# Editing a nanobody against a Serratia FaeA-like family protein

Target, a FaeA-like family protein from Serratia: MSREMSEHEDKTSARQLQHEDFELVAETIIKLCAAKELRRADVPATWASTRDIAEDCDFSIYKTRYLLLKMAKKGWVKVTPQPINNALRWYICPDIKTES

Starting nanobody, numbered sequentially: EVQLVESGGGVVQPGGSLRLSCAASGFTYIPLAMYWYRQAAGIERELIASISKRGVIAYVDSVKGRFTISRDNSENTMYLQMNSLRAEDTGLYYCAAISFSDSEGVSKYWGQGTLVTVSS

Backbone model:
Amino acid sequence: MSREMSEHEDKTSARQLQHEDFELVAETIIKLCAAKELRRADVPATWASTRDIAEDCDFSIYKTRYLLLKMAKKGWVKVTPQPINNALRWYICPDIKTES
Amino acid sequence: EVQLVESGGGVVQPGGSLRLSCAASGFTYIPLAMYWYRQAAGIERELIASISKRGVIAYVDSVKGRFTISRDNSENTMYLQMNSLRAEDTGLYYCAAISFSDSEGVSKYWGQGTLVTVSS
Repeated sequence: MSREMSEHEDKTSARQLQHEDFELVAETIIKLCAAKELRRADVPATWASTRDIAEDCDFSIYKTRYLLLKMAKKGWVKVTPQPINNALRWYICPDIKTES
Repeated sequence: EVQLVESGGGVVQPGGSLRLSCAASGFTYIPLAMYWYRQAAGIERELIASISKRGVIAYVDSVKGRFTISRDNSENTMYLQMNSLRAEDTGLYYCAAISFSDSEGVSKYWGQGTLVTVSS
């Protein structure tokens, strides 16, 4: 393989690793919301806090917040517009598609 | 294009078993979670089971102990083993999935459904 393949592989690997972090955070939110206490999409106070997610992912609070903010910008996760019980709360609310 | 195709539905007597499959294709990323819903006549579609990419499973109480959800990420296929079937299990069974999309959003997709009829 040429030098260009090596450079492409490096960029792909970095992009893949960041995407794996996004997937882990997303799955963690889904897992936390699947618990009986957290299955209420209409009760935002039950949504996961940044700390809840960070502890389950084994990430720092800073890394978790960074990922969540990027995911919110991408539309991958919703956040409460105001703190609830002194914390922003996070939930996955996917866009609905009608494709078969 | 993204597709979810259910199969395995049919007619079965009470106490019988069926195994449903949902083959997913056209996804850029393996779905973060997949779901089985069912819809009886005149009733809203209800979620009955879910499974995440990492294997986290949840069921509604009415199917616990009788239904088993599983998925094979390498084949991008989800299954529902339905045992001890009852008349109230009759309905259309839908596969659904959520995934990251190429536009970097999260999208939910639906299949067309497979009919399960439990009758004596």

All structures and binding changes here are computed predictions, not measurements.

## Round 1: K53Y/G105M

Problem: The binder's Lys53 (CDR2) forms a salt bridge with target Glu23, while Gly105 (CDR3) grazes target Lys74 and Trp76. True or false: K53Y/G105M weakens predicted binding relative to the starting baseline.

Solution: True; predicted binding is weaker. No reliable complex emerges. Losing the charge pair may hurt, but so may the bulk at 105.

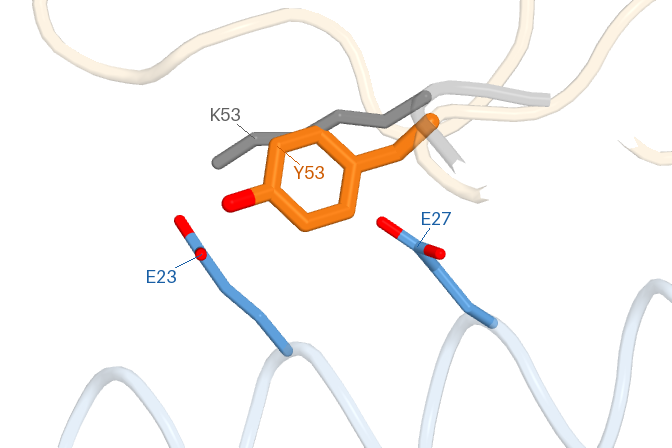
K53Y overlaid on the baseline pose near target Glu23 and Glu27, with the old side chain gray, the new orange and target residues blue. The close-ups each come from a single predicted structure, whose polar contacts are dashed; the text goes by what most predictions agree on, which may be fewer bonds.

## Round 2: L32F/R54H

Problem: Binder Leu32 (CDR1) rests against target Glu23, Ala26 and Glu27. Binder Arg54 touches target Leu24 and holds Glu27 through a salt bridge and a backbone hydrogen bond. L32F/R54H: keep or toss?

Solution: Toss; predicted binding worsens. The binder's placement becomes uncertain. Phenylalanine may crowd the helix, or mostly neutral histidine may poorly replace arginine.

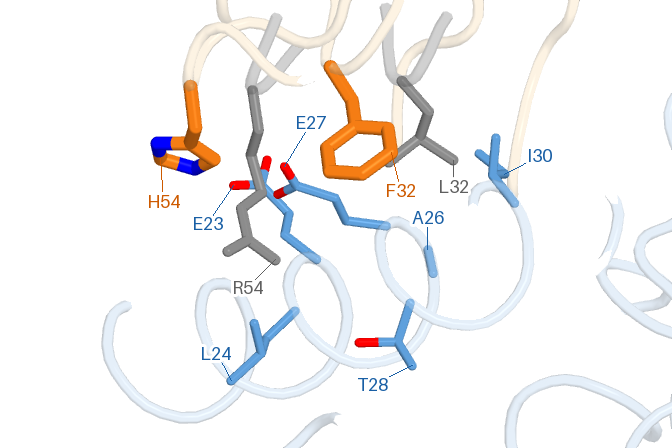
L32F/R54H beside target Glu23, Leu24, Ala26 and Glu27.

## Round 3: V56Q/F100G

Problem: Binder Val56 touches target Lys31, and Phe100 (CDR3) nestles among target His19, Phe22, Glu23, Ala26 and Trp76. Is V56Q/F100G an improvement over the baseline?

Solution: No, a predicted step backward, with no dependable docking. Removing the well-surrounded ring is the likelier cause, though neither edit is isolated.

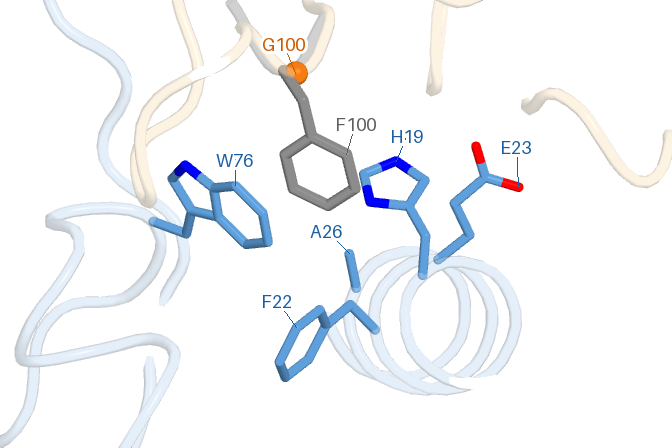
F100G overlaid on the baseline pose near target His19, Phe22 and Trp76.

## Round 4: L32Y/K108E

Problem: Binder Leu32 meets target Glu23, Ala26 and Glu27, while Lys108 (CDR3) touches target Pro94. True or false: L32Y/K108E is expected to bind less well than the baseline.

Solution: True; modelled binding drops, and the arrangement is unresolved. Tyrosine may be too bulky, or glutamate may repel target Asp95.

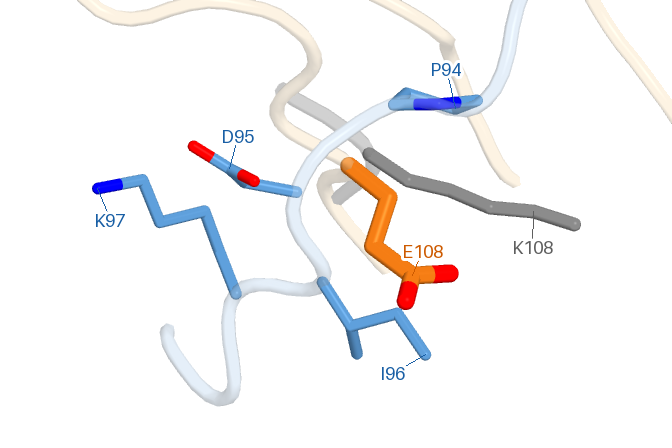
K108E overlaid on the baseline pose near target Pro94 through Lys97.

## Round 5: R54Y

Problem: Binder Arg54 lies against target Leu24 and pairs with Glu27. R54Y: keep or toss?

Solution: Toss; predicted binding worsens. The binder cannot be placed reliably. A rigid, neutral ring probably suits this acidic spot less than flexible, positive arginine.

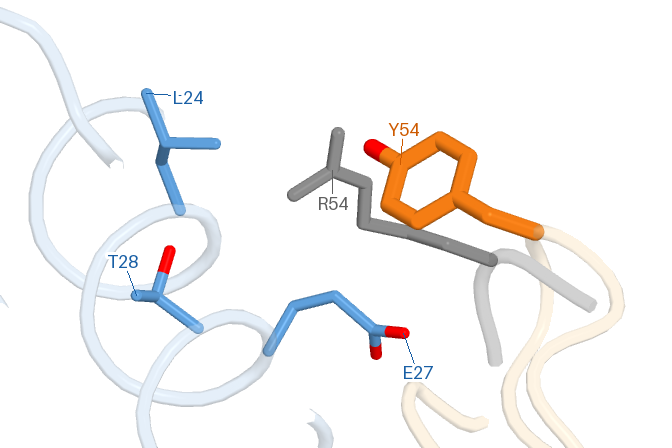
R54Y beside target Leu24, Glu27 and Thr28.

## Round 6: S52T/V56S

Problem: In CDR2, Ser52 skims target Glu27 and Val56 leans on target Lys31. Does S52T/V56S improve on the baseline?

Solution: Yes, predicted binding improves, and both edits carry forward. Thr52 presses against and hydrogen-bonds to target Glu27, while Ser56 only brushes target Lys31. Threonine's methyl may orient its hydroxyl, though either edit could contribute.

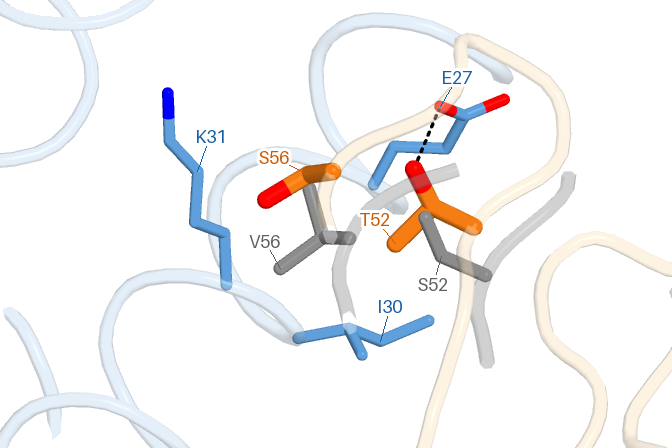
S52T/V56S beside target Glu27, Ile30 and Lys31.

## Round 7: R54K/S56V

Problem: Binder Arg54 contacts target Leu24 and Glu27, now without a salt bridge, and Ser56 grazes target Lys31. True or false: R54K/S56V lowers predicted binding.

Solution: True; it is predicted to bind less well. Val56 regains its packing, and Lys54 keeps the backbone bond to target Glu27 but loses Leu24. Positive charge alone seems insufficient at 54.

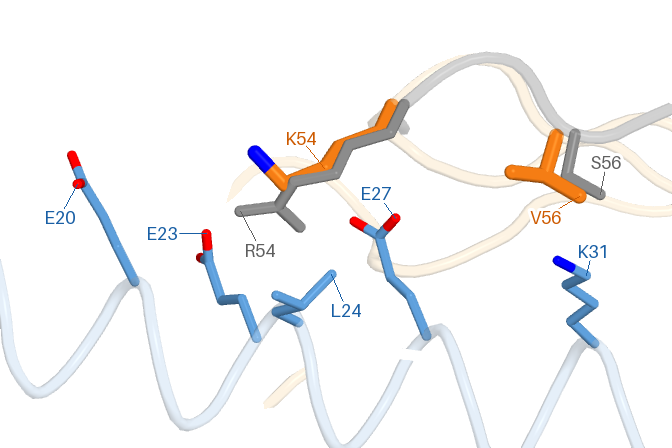
R54K/S56V beside target Leu24, Glu27 and Lys31.

## Round 8: K53R

Problem: Binder Lys53 makes a salt bridge to target Glu23. K53R: keep or toss?

Solution: Keep; predicted binding improves greatly, setting a new baseline. Arg53 packs against and forms salt bridges with target Glu23 and Glu27, adding a backbone hydrogen bond to Glu27. Its broad guanidinium group probably helps span both acids. Elsewhere, binder Thr52, Asp102 and Lys108 gain target Lys31, His19 and Ile96, respectively, while binder Val106 leaves target Trp76.

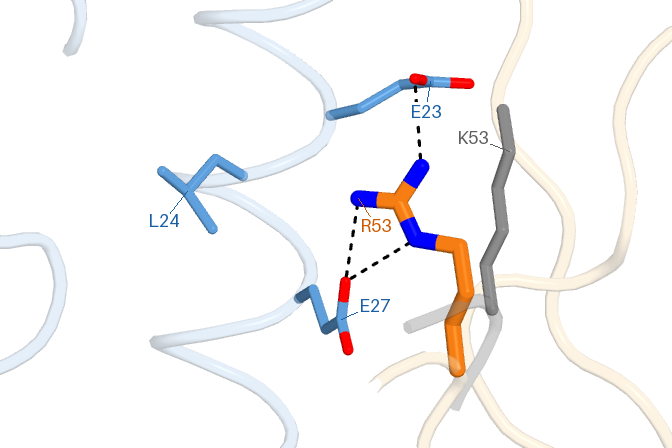
K53R beside target Glu23, Leu24 and Glu27.

## Round 9: Y29S/A58M

Problem: Tyr29 (CDR1) rests on target His19, and Ala58 (CDR2) hardly reaches target Ala34. Is Y29S/A58M an improvement?

Solution: No, predicted binding is on par, so the baseline stays. Ser29 grazes target Glu23, and Met58 only skims target Ala34. Neither position appears decisive.

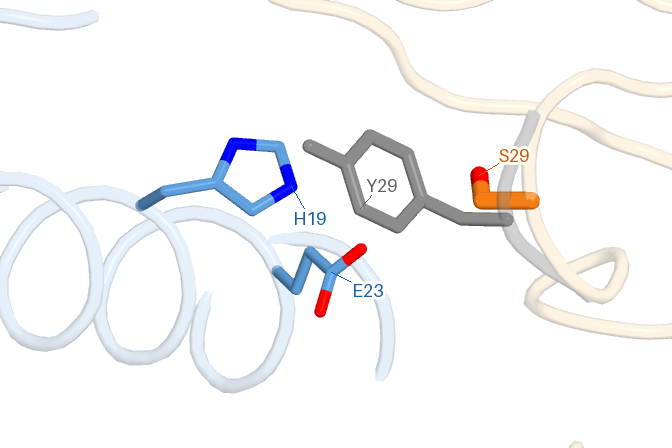
Y29S beside target His19 and Glu23.

## Round 10: R54N

Problem: Binder Arg54 spans target Leu24 and Glu27. True or false: with R54N, predicted binding falls below the baseline.

Solution: True; expected binding is weaker. Asn54 adds a hydrogen bond to target Glu27 but loses Leu24. As with lysine, arginine's reach seems to be missed.

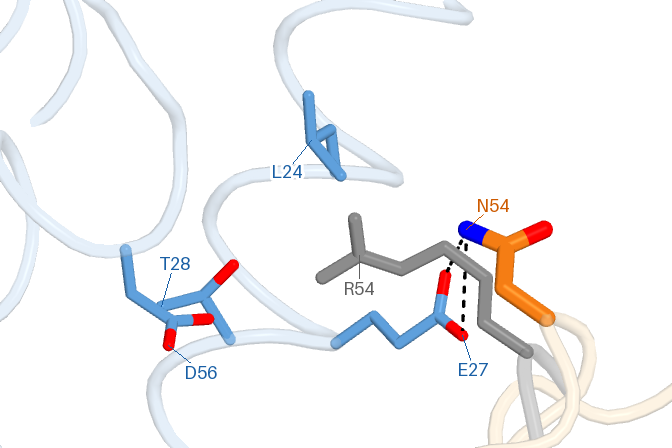
R54N beside target Leu24, Glu27 and Thr28.

## Round 11: L32I/D102L

Problem: Binder Leu32 touches target Glu23, Ala26, Glu27 and Ile30, while Asp102 (CDR3) hydrogen-bonds to target His19. L32I/D102L: keep or toss?

Solution: Keep; predicted binding improves, and both edits join the baseline. Ile32 retains the same partners, and Leu102 covers target His19 and Phe22. Binder Ala33 gains target Ile30, and Val106 regains target Trp76. Added nonpolar contact plausibly helps, but the edits' contributions cannot be separated.

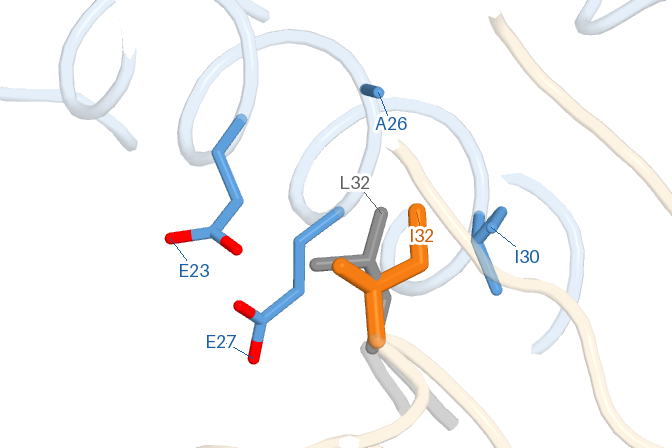
L32I beside target Glu23, Ala26, Glu27 and Ile30.

## Round 12: F100M/L102K

Problem: Binder Phe100 and Leu102 share target His19 and Phe22, with Phe100 also reaching target Glu23 and Trp76. Is F100M/L102K an improvement?

Solution: No, a predicted step backward. Met100 keeps the same partners, while Lys102 hydrogen-bonds to target Gln16 but loses Phe22. Binder Arg53 also loses packing against target Glu27. The aromatic patch may prefer a ring with a nonpolar neighbor.

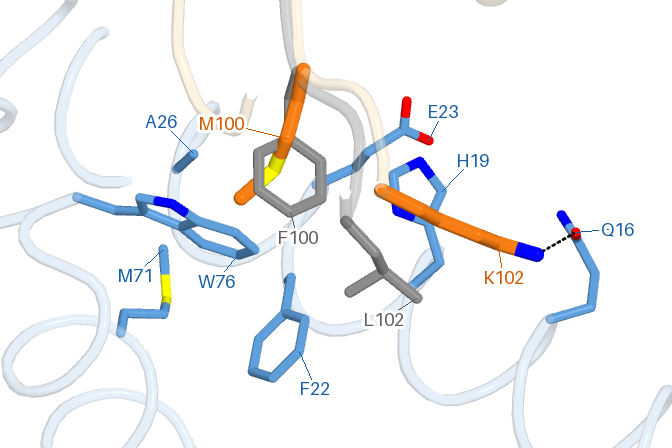
F100M/L102K beside target Gln16, His19, Phe22 and Trp76.

## Round 13: T52N/V106R

Problem: Binder Thr52 hydrogen-bonds to target Glu27 and touches Lys31. Val106 (CDR3) sits against target Trp76, Ile92 and Pro94, pairing backbones with Asp95. True or false: T52N/V106R weakens predicted binding.

Solution: True; it is predicted to bind far less well. No trustworthy complex results. Arginine probably fits poorly in valine's nonpolar niche, and Asn52 may add to the damage.

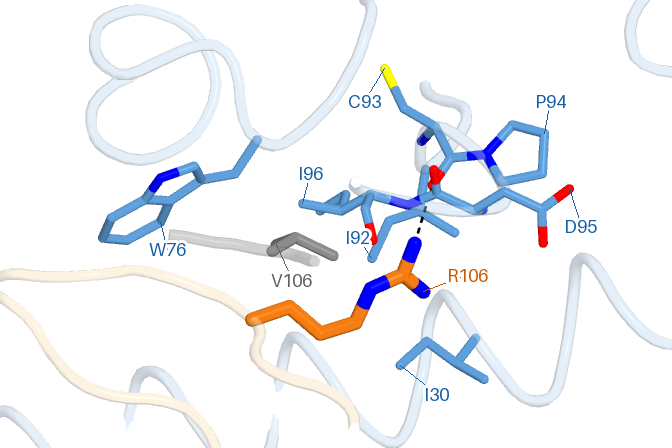
V106R beside target Trp76, Ile92, Pro94 and Asp95.

## Round 14: R53H/L102G

Problem: Binder Arg53 bridges target Glu23 and Glu27, while Leu102 covers target His19 and Phe22. R53H/L102G: keep or toss?

Solution: Toss; predicted binding worsens sharply. His53 merely brushes target Glu27, and Gly102 target Trp76. Binder Phe100 gains target Ala26, but Ile32 and Thr52 lose target Glu23 and Lys31, respectively. Losing salt bridges and nonpolar packing together likely explains the drop.

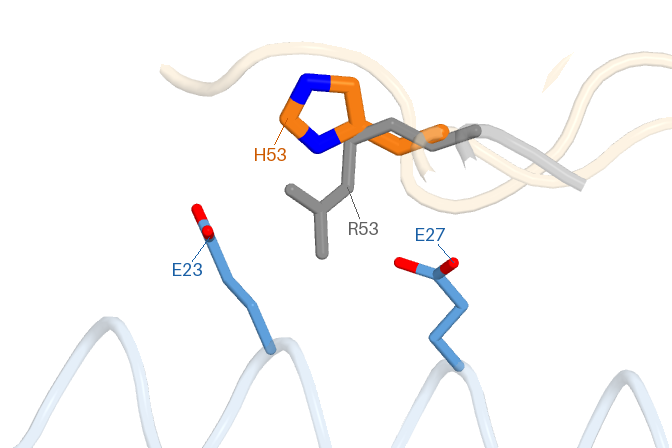
R53H beside target Glu23 and Glu27.

## Round 15: Y29H/F100K

Problem: Binder Tyr29 touches target His19, and Phe100 contacts target His19, Phe22, Glu23 and Trp76. Does Y29H/F100K improve on the baseline?

Solution: No, a large predicted step backward, leaving the binding geometry uncertain. Since position 29 tolerates serine in round 9, placing lysine's charge among aromatic rings is the likelier cause.

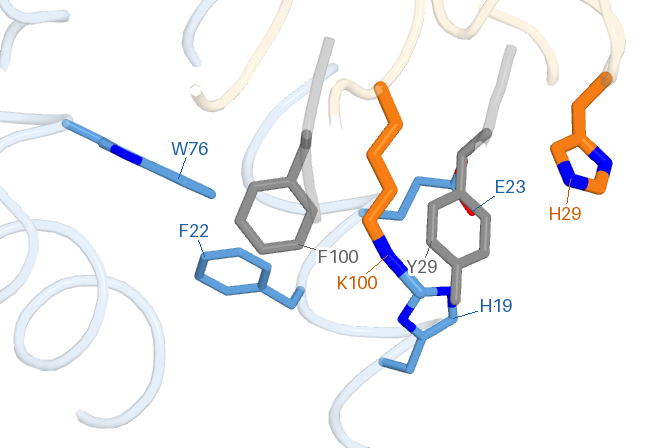
Y29H/F100K beside target His19, Phe22, Glu23 and Trp76.

## Round 16: R53K/K108L

Problem: Binder Arg53 pairs with target Glu23 and Glu27. Binder Lys108 touches target Ile96 and bonds backbone to backbone with Asp95 and Lys97. True or false: R53K/K108L lowers predicted binding.

Solution: False; it is predicted to bind about as well, and the baseline stays. Leu108 preserves lysine's contacts. Lys53 lacks the salt bridge to target Glu27, but binder Arg54 forms one. That may compensate, or Leu108 may offset a loss.

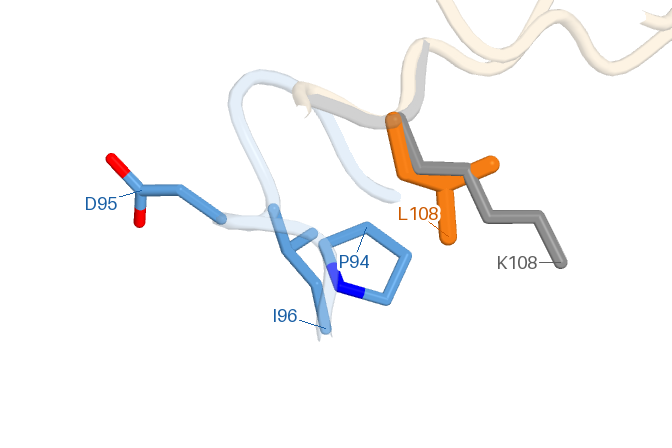
K108L beside target Pro94, Asp95 and Ile96.

## The final design: L32I/S52T/K53R/V56S/D102L

The best design comes from round 11 and is predicted to bind far better than the start.

Final sequence: EVQLVESGGGVVQPGGSLRLSCAASGFTYIPIAMYWYRQAAGIERELIASITRRGSIAYVDSVKGRFTISRDNSENTMYLQMNSLRAEDTGLYYCAAISFSLSEGVSKYWGQGTLVTVSS

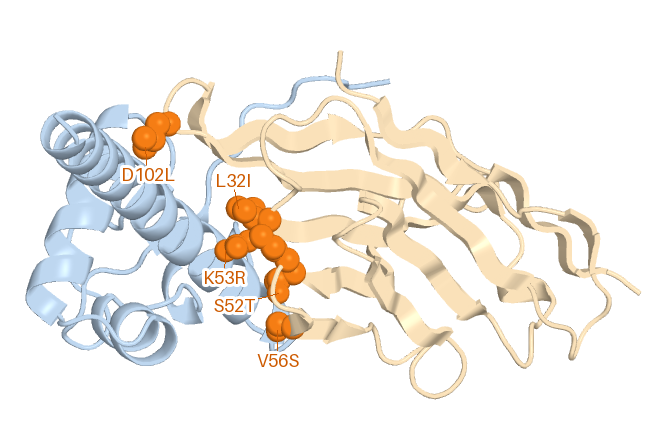
The final complex, with the target pale blue, the binder pale orange and side chains that differ from the start as orange spheres.

## What this target wants

Opposite the target's acidic Glu23 and Glu27, the predictions favor a basic, hydrogen-bonding CDR2. Binder Arg53 gives the clearest single-edit gain, although lysine matches it later when paired with Leu108. Arg54, which also reaches target Leu24, fares better than every replacement tried. Thr52 is favored together with Ser56.

On the target's nonpolar surfaces, the predictions favor an aromatic ring at binder position 100 and branched aliphatic side chains at 32, 102 and 106. Together these cover target Phe22, Ala26, Ile30, Trp76 and Ile92. Binder position 108 appears to work largely through its backbone, while 29 and 58 seem tolerant.

The predictions argue against replacing Arg54. On the less direct evidence of paired edits, they also disfavor rings at binder positions 32 and 53, glycine or lysine at 100 and 102, arginine at 106 and glutamate at 108.